# Fitting a nanobody to acylphosphatase

A tryptophan on a helix is the landmark of this site on acylphosphatase (acyP) from Lacticaseibacillus paracasei, with a glycine-rich loop and an arginine close by. The structures and binding effects described here are all computed, and none of these nanobodies has been made or assayed.

Target sequence: MVKLAKQIVVRGRVQGVGFRWATKMIADNLDISGTIENRSDGSVFIQAAGEPLNLAKFVAKVKAGPNPYANVSTYEEQPLEDVPNFRGFQVTG

Starting nanobody: QVQLVESGGGVVQPGRSLRLSCAASGFTFSSYDMGWYRQAPGKQRELVASISDSGGYTNYADSVKGRFTISRDNSKNTMYLQMNSLKPEDTAVYYCARDLFYSEPGYSDYWGQGTQVTVSS

Co-folded model of the target and the binder:
Amino acid sequence: MVKLAKQIVVRGRVQGVGFRWATKMIADNLDISGTIENRSDGSVFIQAAGEPLNLAKFVAKVKAGPNPYANVSTYEEQPLEDVPNFRGFQVTG
Amino acid sequence: QVQLVESGGGVVQPGRSLRLSCAASGFTFSSYDMGWYRQAPGKQRELVASISDSGGYTNYADSVKGRFTISRDNSKNTMYLQMNSLKPEDTAVYYCARDLFYSEPGYSDYWGQGTQVTVSS
């Protein structure tokens, strides 16, 4: 299967609520590789790569909030043209 | 390995203040969001306040907004909860927790032992 990759920016109640580690658990369970980090403007930035069906499931769970304390009010994505060689899914910042 | 130790609880009159501390060890404290939960007898544990890894973003339950302040000092591996204008309904055991705000099994493994706060006349 061909892997797809996306970069994602989410805003809302997404920092200080365990968002990054909850998202990592989801990614690990769906065999999604990539990175996740807090940005200084309050957003969370994600790079995610995986098989198309699993990536779609990952995106749906991120949009819905990966735990009960998160609230995603805006969601933006762009395709990644070159899929980086991610080693698993890592919290980078 | 991972240890979280709460302190600062006590018995106080309504309207008074307490400051709780959570001393953390066994993990990279500065990499994790943290939270304070409380549990009153016969009630479910509830999130009181949470704070981002850097301390730049905080969240509060409606019942404590304006009265409680969460903070952290990453150089001391310590999180704090300043509790002002205490009310009898704030009576509970208070727990600090690492990054485990989920209702999923296994995510509450990193809780402290708790510190009792009792607000009574």

Numbering is sequential along each chain and follows no antibody scheme. At the start, binder Asp33 hydrogen-bonds to the backbone of target Gly16, Val17 and Gly18, and binder Asp33 and Asp53 both form salt bridges with target Arg20. Binder Tyr32 and Asp99 lie against target Trp21, while the binder's framework residues Tyr37 and Leu47 meet target Tyr69. Each mutant is compared with the parent sequence, meaning the best design so far.

## 1. S31D

Binder Ser31, in CDR1, hydrogen-bonds through its backbone to target Trp21. With aspartate there, predicted affinity holds about level, and the parent sequence stays. Asp31 only grazes target Arg20 and Trp21, so the added charge apparently finds no firm partner.

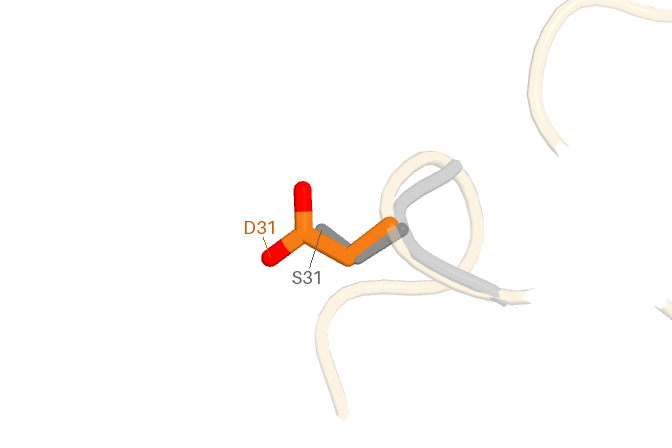
S31D is shown with the old side chain gray and the new one orange; target residues, blue in close-ups, are too distant to appear here. These views use one predicted model apiece and draw its polar contacts as dashes; a bond that most other predictions lack is treated as absent in the text.

## 2. S31T, S52T and R98K

Binder Ser31 bonds to target Trp21, Ser52 in CDR2 skims target Gln15 and Gly16, and Arg98 in CDR3 has no lasting contact. Predicted affinity falls, and the mutations are dropped.

Thr31 keeps the backbone bond, and Thr52 presses against both loop residues. Although other contacts form, binder Tyr57 loses target Gly42, and binder Leu47 loses target Tyr69. The branched threonine may nudge CDR2 out of place, but its effect is not isolated.

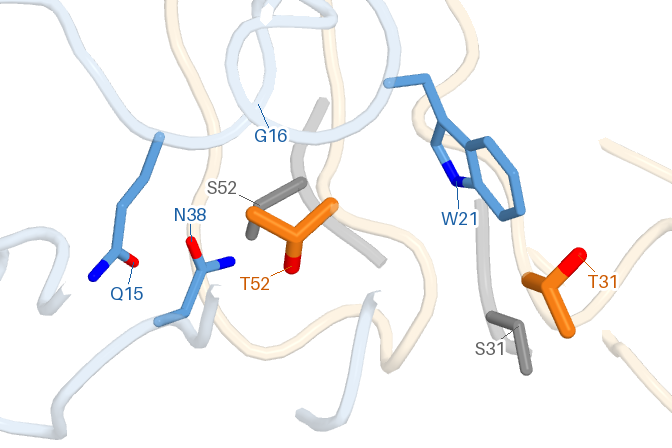
S52T and S31T appear with target Gln15, Gly16, Trp21 and Asn38.

## 3. S31R, Y102T and S103P

Besides Ser31, with its bond to target Trp21, this mutant changes two CDR3 residues: Tyr102, which brushes target Asn67, Pro68 and Tyr69, and Ser103, which has no steady partner. There is little change in predicted affinity, so the parent sequence remains.

Thr102 reaches target Ala22 and Pro103 rests on target Pro68, but Arg31 lacks the backbone bond. Gains and losses may cancel.

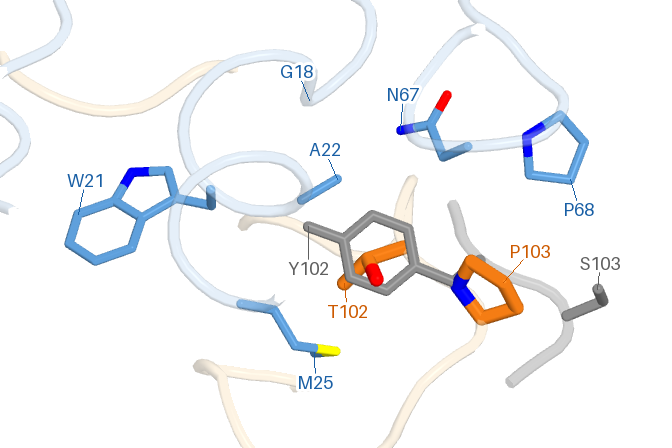
Y102T and S103P are drawn near target Trp21, Ala22, Met25, Asn67 and Pro68.

## 4. E104L

Glu104, in CDR3, makes no sustained contact with the target. Predicted affinity rises with leucine, and this mutant becomes the parent sequence.

Leu104 settles against target Ala22 and Met25, and binder Asp53 gains a hydrogen bond to target Asn38. A hydrocarbon side chain probably suits this nonpolar helix surface better than a carboxylate, which is costly to remove from water.

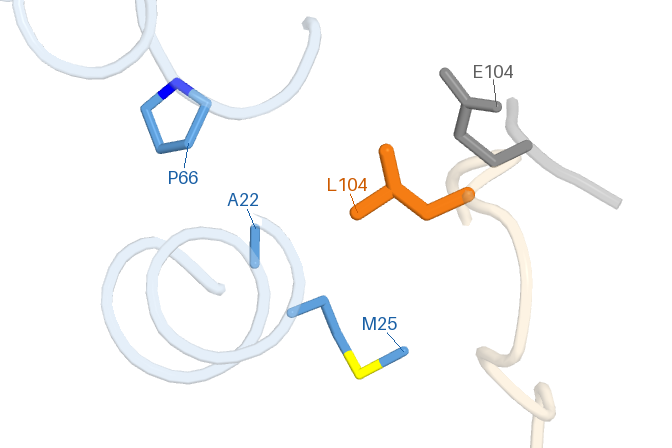
E104L is shown beside target Ala22, Met25 and Pro66.

## 5. D33E and L104E

Binder Asp33 holds the target's glycine-rich loop and Arg20, while binder Leu104 covers target Ala22 and Met25. Predicted affinity falls sharply, and neither mutation is kept.

Glu33 retains the backbone bonds and salt bridge and adds a bond to target Asn38, but no longer fits against target Gly18. Glu104 keeps only Met25, and binder Leu100 leaves target Tyr69. Losing the leucine probably explains part of the fall, and glutamate's extra methylene may also strain the fit at position 33.

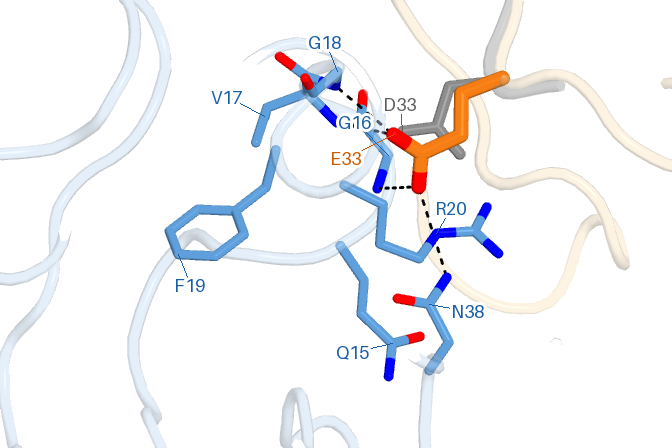
D33E appears with target Gln15 through Arg20 and Asn38.

## 6. S54R, R98K and L104E

Binder Ser54 and Arg98 have no stable target partners, whereas Leu104 lies on target Ala22 and Met25. The mutations leave predicted affinity about where it was, and the parent sequence stands.

None of the new residues engages the target, and binder Asp53 loses its bond to target Asn38. The contacts do not explain why giving up the leucine costs so little here.

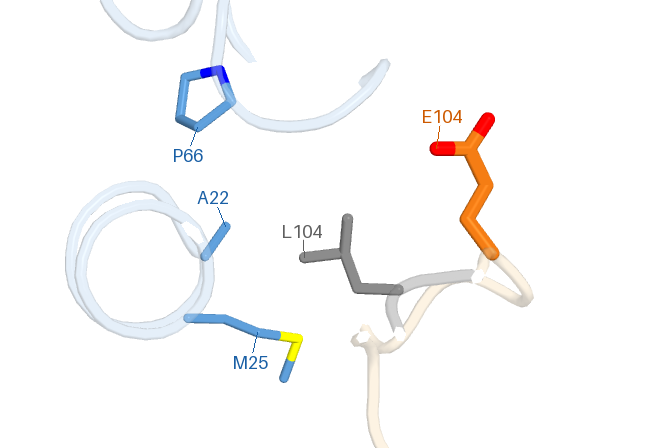
L104E is drawn with target Ala22, Met25 and Pro66.

## 7. Y102F and L104E

In the parent sequence, Tyr102 rests on target Pro68, and Leu104 on target Ala22 and Met25. A large fall in predicted affinity follows, and the pair is discarded.

Phe102 only grazes target Tyr69, and Glu104 scarcely reaches Met25. Although binder Phe101 picks up Ala22, loosening both positions together probably weakens the hold of CDR3 on this nonpolar patch.

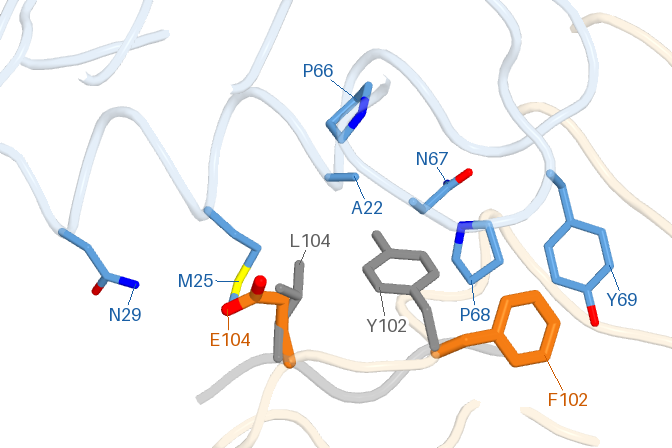
Y102F and L104E are shown among target Ala22, Met25, Asn67, Pro68 and Tyr69.

## 8. N59Y, R98K and L104E

Binder Asn59, in CDR2, touches target Arg13. Binder Arg98 has no steady contact, and Leu104 covers target Ala22 and Met25. Predicted affinity is essentially unchanged, so the parent sequence is retained.

Tyr59 spans target Arg13 and Val17, while Glu104 keeps only Met25. The ring's broader contact may offset the loss of leucine, though Lys98 could also contribute.

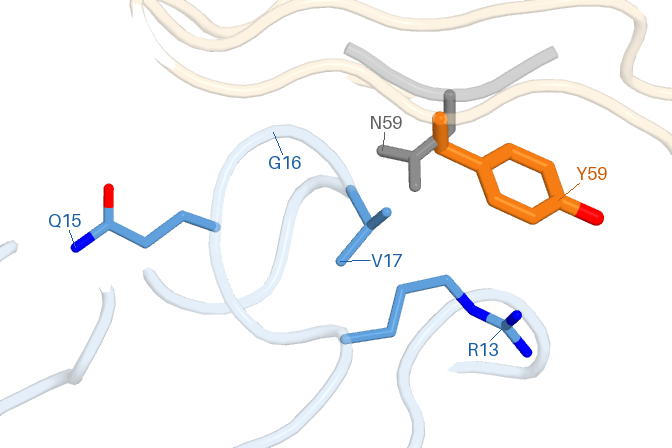
N59Y appears beside target Arg13, Gln15, Gly16 and Val17.

## 9. R98K, Y102W and L104E

Within CDR3, Arg98 has no regular partner, Tyr102 meets target Pro68, and Leu104 meets target Ala22 and Met25. Predicted affinity rises, and all three mutations enter the parent sequence.

Trp102 spreads across target Ala22, Met25, Asn67 and Pro68. Glu104 touches Met25, and Lys98 remains uninvolved at the interface. The large indole plausibly bridges helix and loop, taking over the surface that leucine covered, but no mutant tests it alone.

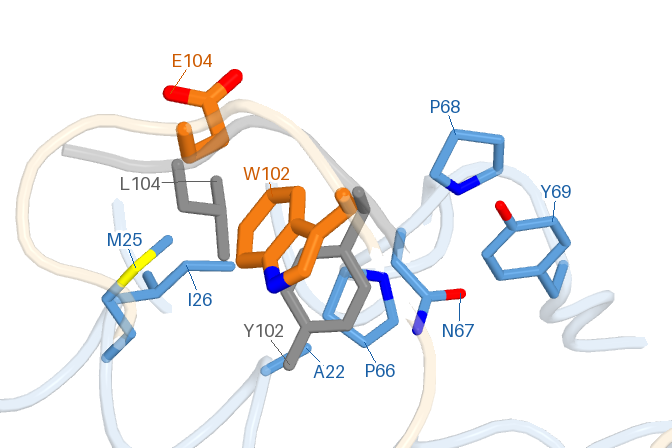
Y102W and L104E are drawn with target Ala22, Met25, Asn67, Pro68 and Tyr69.

## 10. S31R, W102P and S103Y

Binder Ser31 now only brushes target Arg20 and Trp21. In CDR3, Trp102 bridges the target's helix and loop, and Ser103 has no lasting contact. Predicted affinity hardly moves, and the parent sequence stays.

Pro102 lies on target Pro68 and Tyr69. Tyr103 meets target Asn67 and Pro68 and hydrogen-bonds to the backbone of target Pro66 and Asn67. These loop contacts may compensate for those lost on the helix.

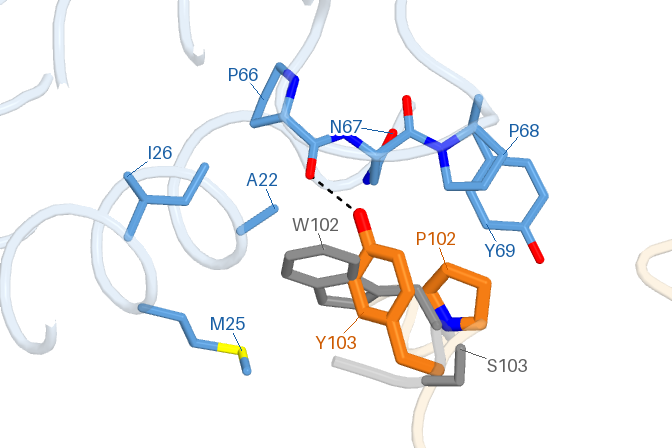
W102P and S103Y are shown near target Ala22, Met25 and Pro66 through Tyr69.

## 11. D33E and F101M

Binder Asp33 engages the target's glycine-rich loop and Arg20, and the backbone of binder Phe101 bonds to target Tyr69. This time predicted affinity falls steeply, and the mutant is set aside.

No reliable bound arrangement emerges, so new contacts cannot be described. Both mutants carrying Glu33 fare badly, which suggests that the shorter acid fits better, although each also carries a second mutation.

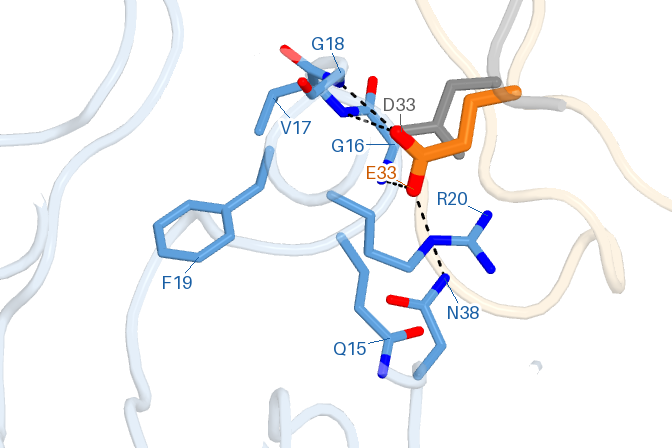
D33E is drawn alongside target Gln15 through Arg20 and Asn38.

## 12. S31R and S103P

Binder Ser31 skims target Arg20 and Trp21, while binder Ser103 has no steady partner. With both replaced, predicted affinity stays about the same, and the parent sequence is kept.

Arg31 lies against target Trp21, bonds to it through the binder backbone, and also bonds to the backbone of target Val91. Pro103 finds no partner. CDR3 gains some contacts, but its Trp102 loses target Asn67 and Pro68, and its Glu104 loses target Met25. A reshaped CDR3 may be offsetting a gain in CDR1.

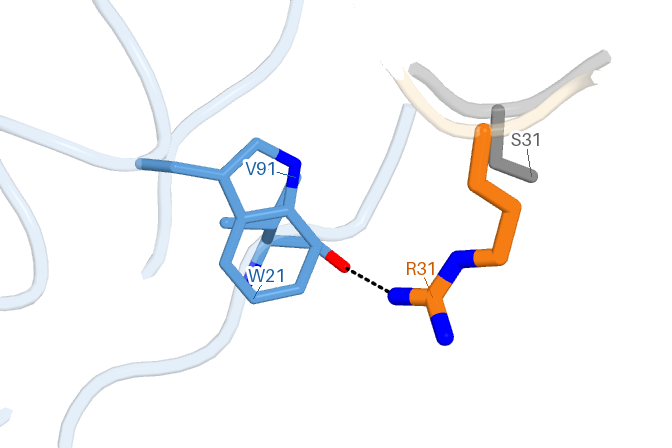
S31R appears with target Trp21 and Val91.

## 13. S31R

Here binder Ser31, in light contact with target Arg20 and Trp21, is replaced alone. Predicted affinity rises, and Arg31 joins the parent sequence.

The arginine makes the same contacts with target Trp21 and Val91 as in mutant 12. Its length probably lets it lie along the indole while its polar tip reaches the target backbone. The two mutants differ only at position 103, so proline appears to cancel the benefit, perhaps by restricting the shape of CDR3.

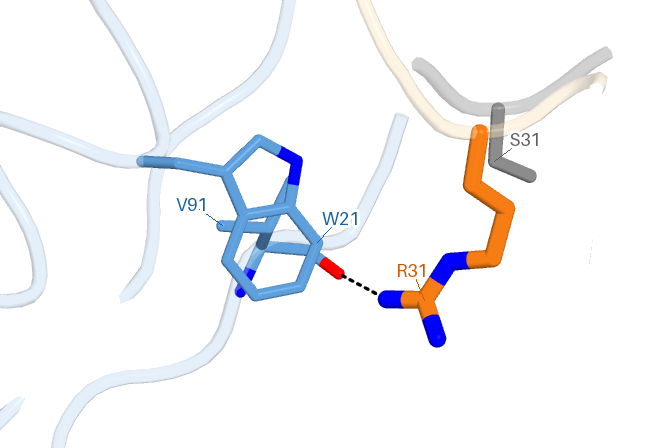
S31R is shown beside target Trp21 and Val91.

## 14. F101Y, W102T and S103P

In CDR3, Phe101 bonds through its backbone to target Tyr69, Trp102 covers target Ala22, Asn67 and Pro68, and Ser103 has no stable contact. Predicted affinity falls, leaving the parent sequence in place.

Tyr101 moves onto target Trp21, Ala22 and Met25 and bonds to the Trp21 backbone. Thr102 keeps only the loop contacts, and binder Arg31 no longer lies against Trp21. The tyrosine may compete with the arginine, but the smaller threonine or the proline could share responsibility.

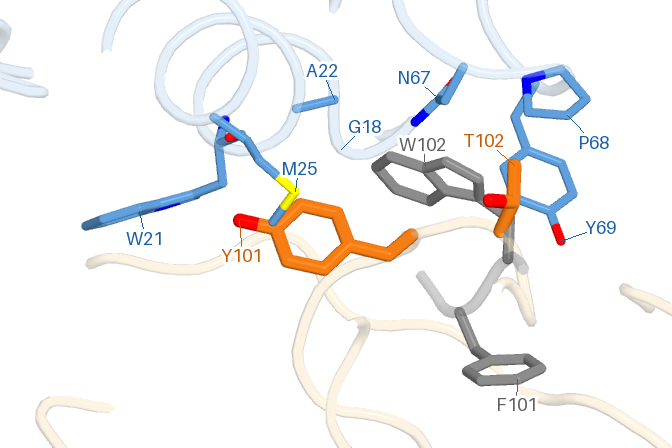
W102T and F101Y are drawn with target Trp21, Ala22, Met25, Asn67, Pro68 and Tyr69.

## What this target wants

The best design overall is mutant 13, which differs from the start by S31R, R98K and Y102W. Its predicted affinity is far above that of the starting nanobody, and its modelled interface carries moderate confidence.

Final sequence: QVQLVESGGGVVQPGRSLRLSCAASGFTFSRYDMGWYRQAPGKQRELVASISDSGGYTNYADSVKGRFTISRDNSKNTMYLQMNSLKPEDTAVYYCAKDLFWSEPGYSDYWGQGTQVTVSS

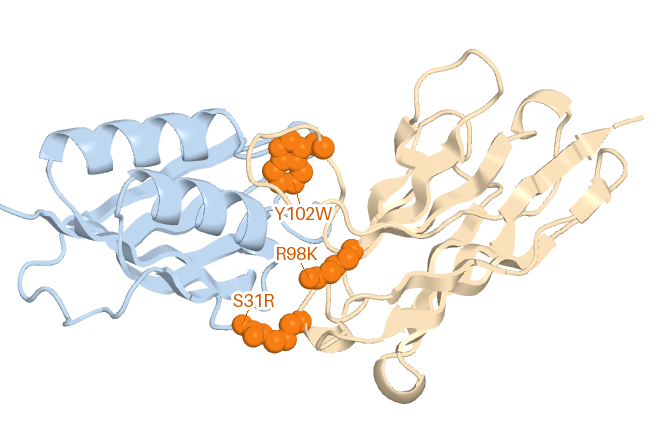
The whole final complex shows the target in pale blue, the binder in pale orange, and the side chains that differ from the start as orange spheres.

The predictions favor a polar anchor flanked by broad packing. The anchor is a short acid at binder position 33, facing the target's glycine-rich loop and sharing target Arg20 with binder Asp53. Around target Trp21, they favor a long arginine at binder position 31, alongside Tyr32. Binder Tyr37, Leu47 and Leu100 surround target Tyr69, and binder Tyr57 meets target Gln15 and Gly42, although no mutant tests these positions.

They also favor covering the nonpolar patch around target Ala22, Met25 and Pro68, with leucine at binder position 104 or, better, tryptophan at 102 in the company of Lys98. They weigh against glutamate at 33, proline at 103, and Phe102 paired with Glu104, and they give little reward for new contacts that come at the expense of existing ones.